Designing a nanobody against a DUF6673 domain-containing protein

The surface covered by this binder was a largely helical patch of a DUF6673 domain-containing protein, with a mixture of hydrophobic, polar and charged side chains. The binder was a nanobody (VHH) of 122 residues. Every structure and binding effect described here was predicted by computation, not measured.

Target sequence: MNIFDKEFAFSSLNANDIERLEQAKAKLEKAEEAERQRAQQTPNMSYAEGIRGQCRIVEAFVDDVLGEGSAAALGLDGNDLGKALTVMTELTRAANQEKQKFDPSLLAPQLNREQRRKAKRRRHHG

Starting nanobody: QVQLVESGGGSVQAGGSLRLSCAASGSNIKVYIMGWYRQAPGKQRELVAAILRYGVTDYADFVKGRFTISRDNAKNTVYLQMNSLKPEDTAVYYCKALVLRLSRGASPSIYWGQGTQVTVSS

In silico complex, binder last:
Amino acid sequence: MNIFDKEFAFSSLNANDIERLEQAKAKLEKAEEAERQRAQQTPNMSYAEGIRGQCRIVEAFVDDVLGEGSAAALGLDGNDLGKALTVMTELTRAANQEKQKFDPSLLAPQLNREQRRKAKRRRHHG
Amino acid sequence: QVQLVESGGGSVQAGGSLRLSCAASGSNIKVYIMGWYRQAPGKQRELVAAILRYGVTDYADFVKGRFTISRDNAKNTVYLQMNSLKPEDTAVYYCKALVLRLSRGASPSIYWGQGTQVTVSS
């Protein structure tokens, strides 16, 4: 998978990579709840610290999906939420676009329905 | 489609109050930053107040405790309570939001409302 001219060992057609993505999404949801609680327990939290808290969550998601150090390799430094969200969106876009290229309904019209269902174990896994 | 729907602008006498509202509409969205900006004639657009997803706020110095920003995440709505209004608060007020669409191929984008006029008479 290529993101901003850097290559990462991730494929939306790899079962282990998709399982890692789903685990990263679940971890992201837990981290967002923890940040909500942290903000509630810190009524004098600065706006900058609030930004850093959200960056931390998004950058951890990037590392969980693409491998440790990937967020830093993509130029994320924990201080720029707009850039962090852009990286996360490019990851999602690249994974989705790769999945569409290998949709069996688009690539194998010559297979009959019976052979397609038997041979296909869902060519794209969501 | 993501749209920002503003309400609550209008005319008021100095010392009065107004409450602005802005709702981000759209399915499968997560709104990170919401805020209010204003632009008076001949001036650049300037931040009034911003609020992060979990309630951390930032205010311009000219607010001086007169305005309060809040948000309702269930409705993806931001509010600006404007008290002790002064003639120099007269401007077009714009809602801004940083929105992440959760659908496939979505990107984070900045959205602006169309603006609502606030006029404060002496």

Numbering runs sequentially along each chain and follows no antibody scheme. In the starting model, all three binding loops touched the target: CDR1 met target E32 and L85, CDR2 lay around target Y47, and CDR3 reached from target L85 to N96. In each round, a script mutated the baseline, meaning the best design so far.

Round 1. Y32A in CDR1 was paired with T57S in CDR2. Binder Y32 had rested on target L85, while T57 had only grazed target Y47. Under these mutations, predicted affinity went down sharply, and the nanobody could not be placed reliably on the target. Losing the aromatic ring seemed a likelier cause than losing a peripheral methyl group, but the two effects were not separated.

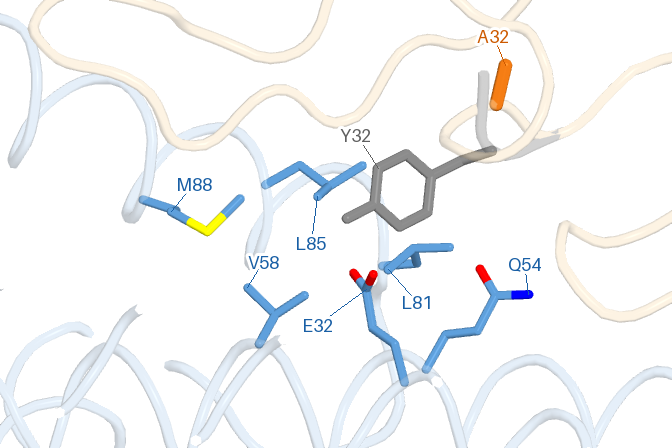
Y32A, laid onto the earlier pose, with the old side chain in gray, the new one in orange and target residues including L85 and M88 in blue. The close-ups each come from a single predicted structure, whose polar contacts are dashed; some don't hold up in repeat predictions, and the text doesn't count them.

Round 2. Y54D put an acid in place of a CDR2 tyrosine that had lain against target E35 and R36. In comparison to the baseline, the binder carrying it showed a large loss of predicted affinity. No dependable binding geometry emerged. Aspartate probably gave up the ring's packing while bringing a charge that was costly to bury, especially beside target E35.

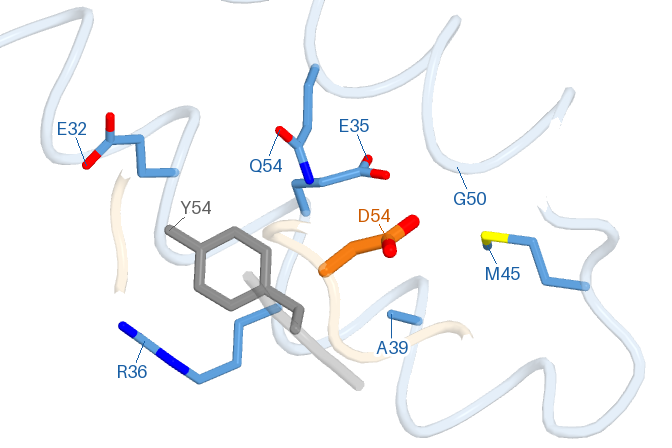
Y54D, overlaid on the earlier pose, near target E32, E35 and R36.

Round 3. Y54R and D58E both altered CDR2, where Y54 had contacted target E35 and R36, and D58 had contacted target Y47. Against the target, the pair made for a much worse predicted binder, whose placement was uncertain. Arginine might have complemented target E35, but target R36 was also close. Position 54 may have disfavored either charge, although D58E could have contributed.

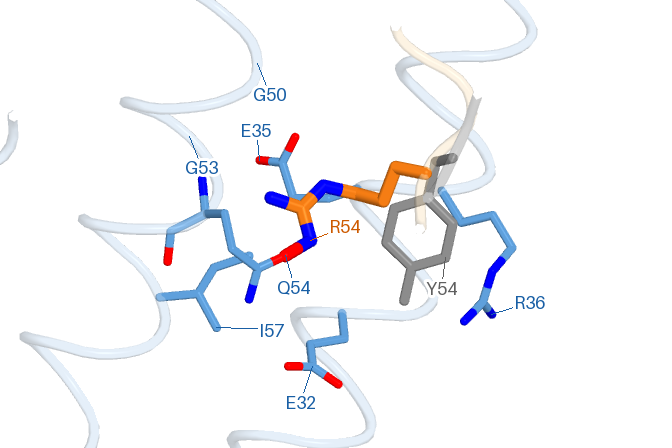
Y54R among target E32, E35, R36 and Q54.

Round 4. L52F in CDR2 came with L98P in CDR3. Binder L52 had nestled against target Y47, G50 and I51, and L98 against target L85. This variant was predicted to bind far less tightly than the baseline, and its contacts could not be trusted. Phenylalanine may have crowded its site, while proline, which restricts the backbone and lacks an amide hydrogen, may have distorted the base of CDR3.

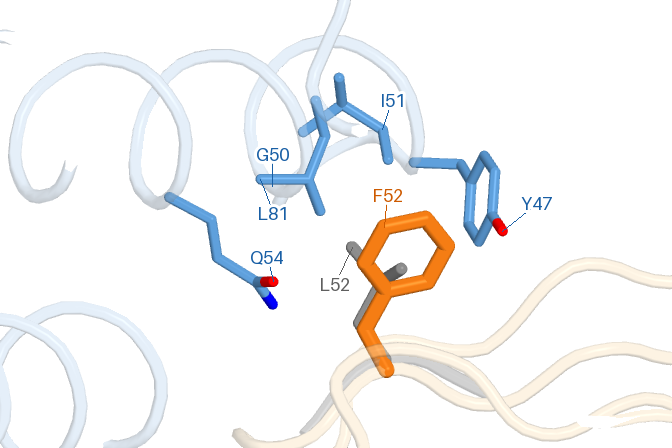
L52F, superimposed on the earlier pose, with target Y47, G50 and I51.

Round 5. L52F alone replaced the leucine seated on target Y47, G50 and I51. This form performed worse than the baseline in the prediction, again without a convincing docked arrangement. A glycine leaves a shallow hollow on a helix, and the one at target G50 probably suited leucine better than a rigid ring. The loss was smaller than in round 4, suggesting that L98P had done additional harm.

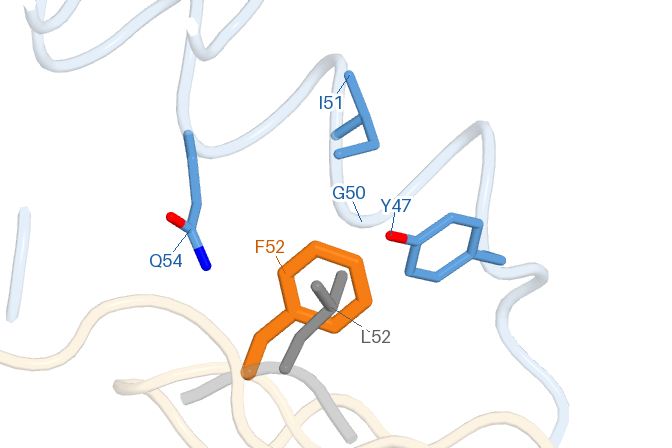
L52F beside target Y47, G50, I51 and Q54.

Round 6. Y32M and Y54R replaced two binder tyrosines, the first touching target L85 and the second target E35 and R36. Relative to the baseline, they made the nanobody a far poorer binder in the calculation. Its position on the target was unresolved. Two flexible chains may have failed to reproduce the packing of two rings, but neither mutation could be blamed individually.

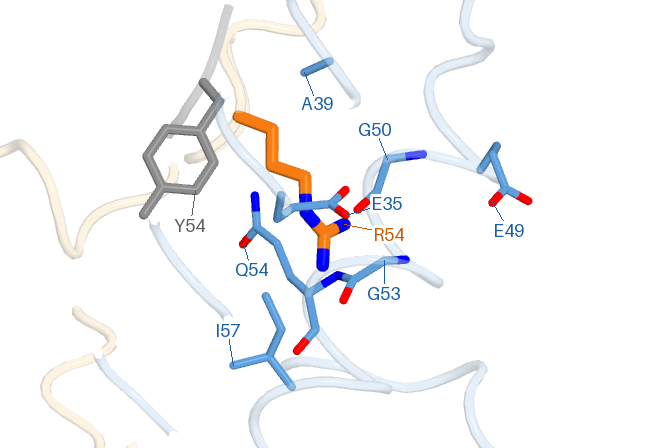
Y54R, laid onto the earlier pose, near target E35, A39 and Q54.

Round 7. P108L changed a CDR3 proline that had sat on target L85, T86 and T89. Under P108L, predicted affinity went up greatly, and the variant became the baseline. Leucine kept the contacts with target L85 and T89, though not T86. Nearby, binder A106 gained packing against target T92 and a backbone hydrogen bond to target R93. Removing proline's constraint probably let the loop settle along the helix while leucine preserved the hydrophobic contact.

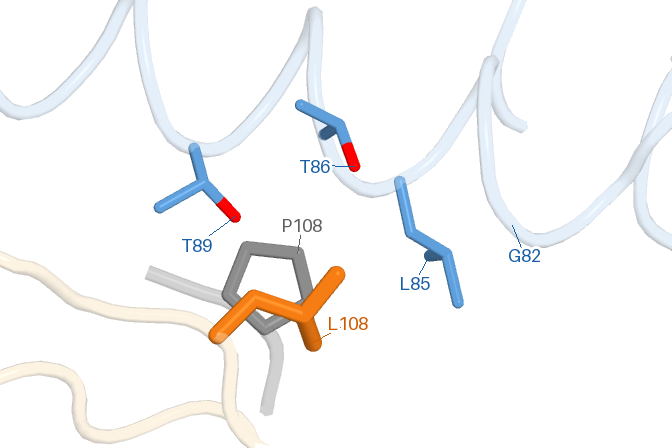
P108L against target G82, L85, T86 and T89.

Round 8. L100V and R104E were made in CDR3, with P108L now in place. Binder L100 had leaned on target T89, and R104 had brushed target N96 and Q100. Compared with the baseline, this binder showed essentially no change in computed affinity and was not kept. V100 contacted target L85, while binder E104 and S103 made backbone hydrogen bonds to target N96. These new bonds may have merely replaced bonds to water, or been offset by the smaller valine.

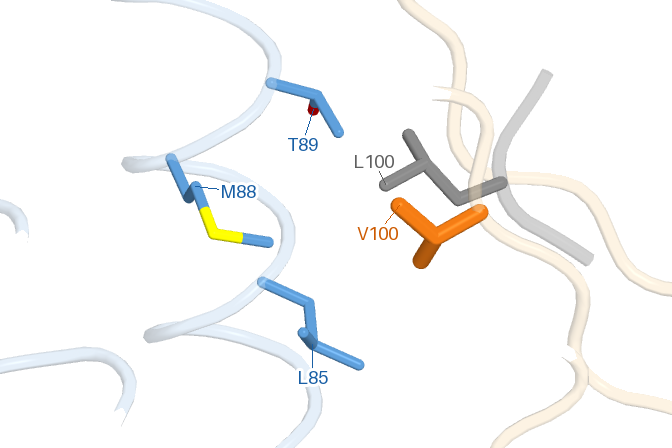
L100V with target L85, M88 and T89.

Round 9. Y32H exchanged the CDR1 tyrosine on target L85 for a smaller, more polar ring. The mutation made for a worse predicted binder. Histidine still touched target L85, so the loss did not come from a missing partner. It probably covered that hydrophobic surface less well, a reading consistent with the alanine and methionine variants.

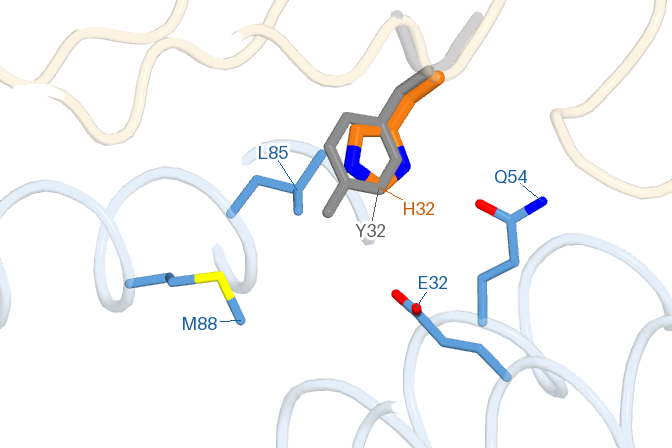
Y32H near target E32, Q54, L85 and M88.

Round 10. L52W introduced the largest side chain where leucine had met target Y47, G50 and I51. The variant was expected to bind much less tightly than the baseline, and no credible complex was obtained. Together with L52F, this suggested that the site had little room for anything bulkier than leucine.

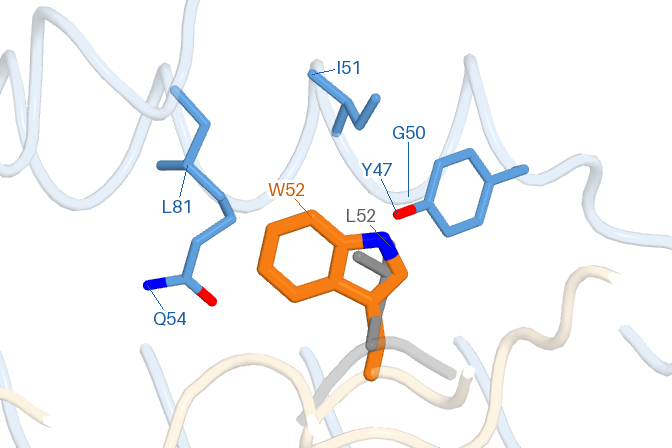
L52W beside target Y47, G50 and I51.

Round 11. L100F and A106H enlarged two CDR3 residues. L100 had touched target T89, while A106 had touched target T92 and formed a backbone hydrogen bond to target R93. In the prediction, this form performed far worse than the baseline. Both new residues kept those interactions, so the contacts did not explain the result. Strain from fitting larger rings against the helix was one possibility.

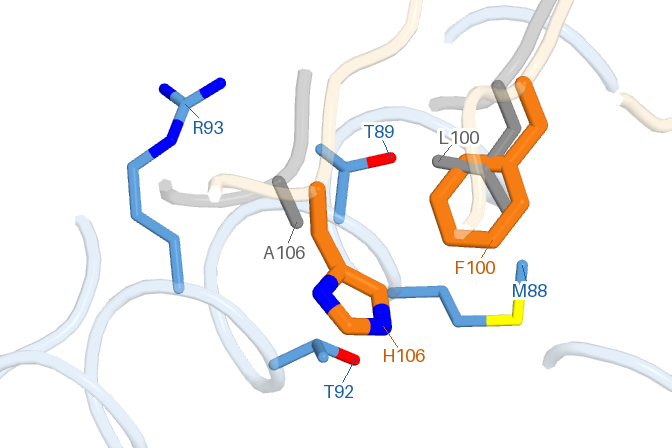
A106H and L100F along target M88, T89, T92 and R93.

Round 12. I33L swapped isomers at a CDR1 position that had only skimmed target Y47 and L81. Relative to the baseline, it made the nanobody a roughly equivalent binder in the model, and it was not adopted. Leucine retained a faint contact with target Y47. So conservative a change at so marginal a contact probably had little to alter.

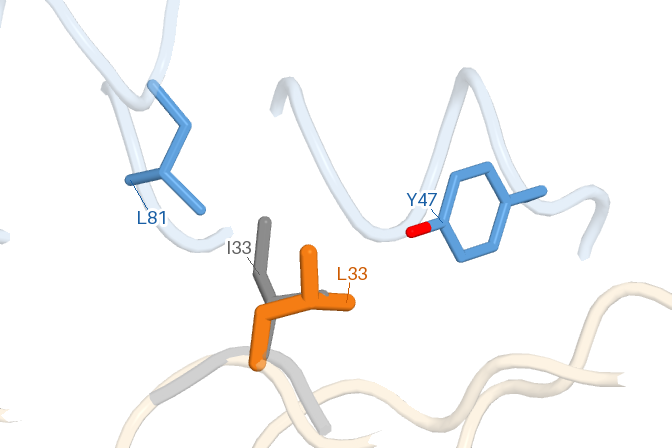
I33L with target Y47 and L81.

Round 13. L52W was combined with D58N in CDR2. Both original residues had pressed on target Y47, with L52 also reaching target G50 and I51. Under these mutations, computed affinity fell steeply, and the binding mode was left uncertain. Tryptophan alone had produced a large loss in round 10, so crowding was again the likely cause, and neutralizing binder D58 did not rescue it.

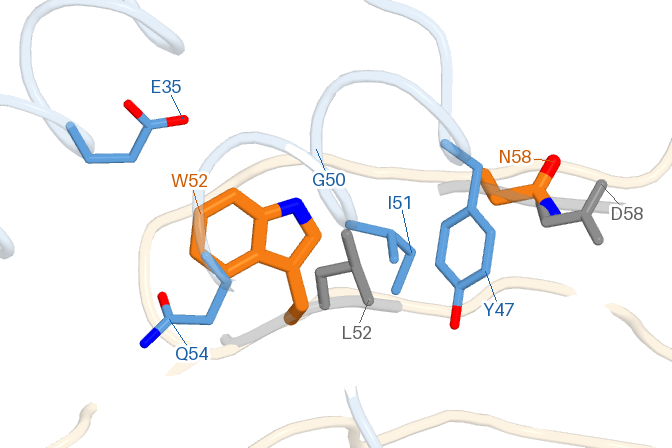
L52W and D58N around target Y47, G50 and I51.

Round 14. Y54N in CDR2 came with L102F in CDR3. In the baseline, Y54 had lain against target E35, R36 and Q54, whereas L102 had no persistent partner. The binder carrying both showed a gain in predicted affinity and became the new baseline. N54 hydrogen-bonded to target E35 and the backbone of target G50, and packed against target E35, A39 and Q54. F102 lightly touched target T92 and N96. Elsewhere, binder Y32 reached target M88, and binder R53 formed a salt bridge with target E32. Unlike aspartate or arginine, asparagine could donate hydrogen bonds without adding charge, which may have suited this site. However, neither mutation was tested alone.

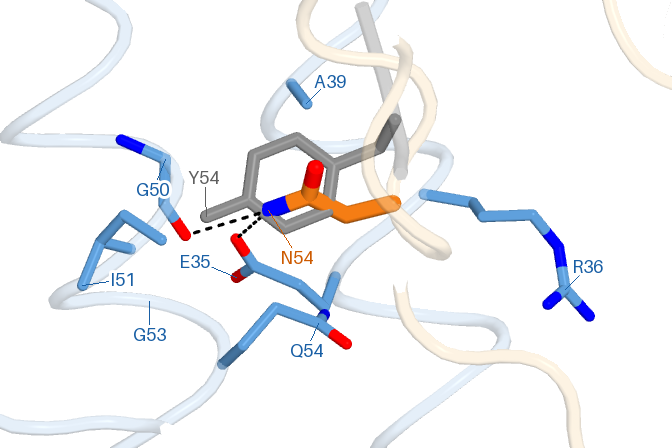
Y54N among target E35, R36, A39, G50 and Q54.

Round 15. L100V and S109E were made in CDR3 of the new baseline, where L100 had glancing contacts with target L85, M88 and T89, and S109 had no lasting ones. The pair made for a far worse predicted binder, with no well-defined placement. Valine had been tolerated in round 8, which cast suspicion on the added glutamate, but both the baseline and the accompanying mutation differed, so the cause remained open.

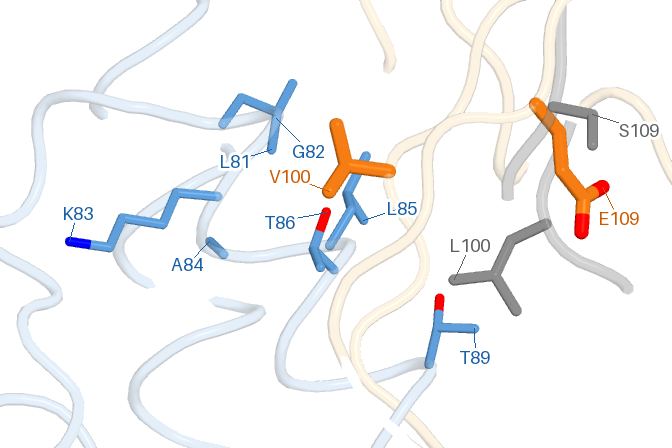
L100V and S109E, overlaid on the earlier pose, near target K83, L85, T86 and T89.

Round 16. G105D added an acidic side chain at a CDR3 glycine that had made no consistent contact with the target. The variant was predicted to bind about as tightly as the baseline and was not carried forward. D105 formed a salt bridge with target R93. Its benefit may have been cancelled by the cost of shedding water or of losing glycine's backbone freedom.

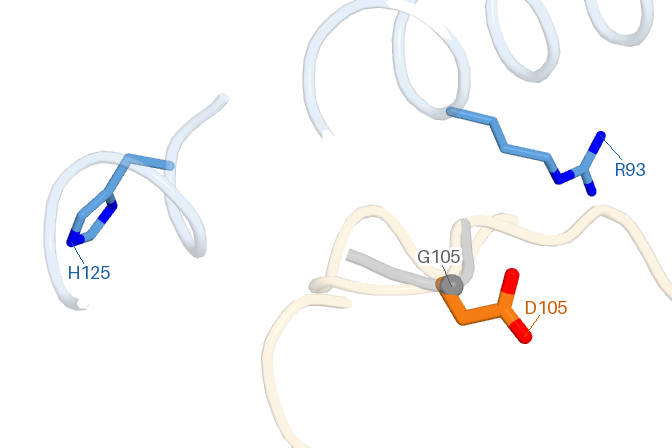
G105D with target R93 and H125.

The best design overall was that of round 14, which carried Y54N, L102F and P108L. It was predicted to bind far better than the starting nanobody, and its interface was modelled with confidence.

Final nanobody: QVQLVESGGGSVQAGGSLRLSCAASGSNIKVYIMGWYRQAPGKQRELVAAILRNGVTDYADFVKGRFTISRDNAKNTVYLQMNSLKPEDTAVYYCKALVLRFSRGASLSIYWGQGTQVTVSS

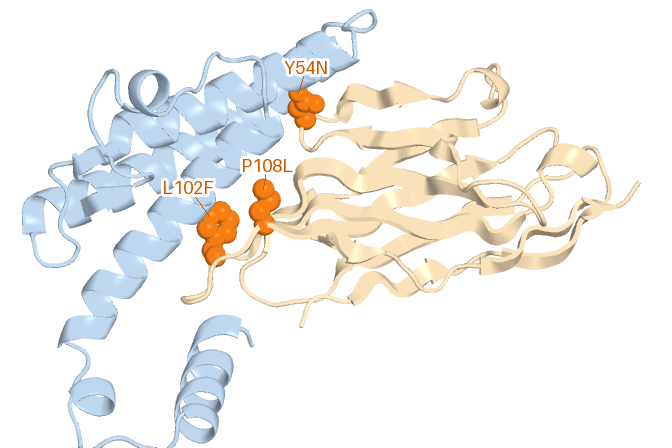
The whole final complex, with the target in pale blue, the binder in pale orange and the side chains changed from the start as orange spheres.

In CDR2, the predictions favored leucine at binder position 52 against target Y47, G50 and I51, flanked by binder V56 and D58. At position 54 they favored a small, neutral hydrogen-bond donor, at least alongside F102. Binder K30 and R53 supplied positive partners for target E32, and tyrosine was the preferred residue at binder position 32, over target L85 and M88. In CDR3, leucine was favored over proline at 108, with binder A106 and S103 making backbone hydrogen bonds to target R93 and N96, respectively.

The clearest binder changes to avoid were aromatic rings at 52, aspartate at 54 and histidine at 32. Arginine at 54, alanine or methionine at 32, proline at 98, glutamate at 109 and rings at 100 and 106 were also suspect, though they appeared only in paired mutations. Overall, the predictions favored snug hydrophobic packing and loops lying close to the helices, while an extra polar contact from CDR3 did not by itself ensure a gain.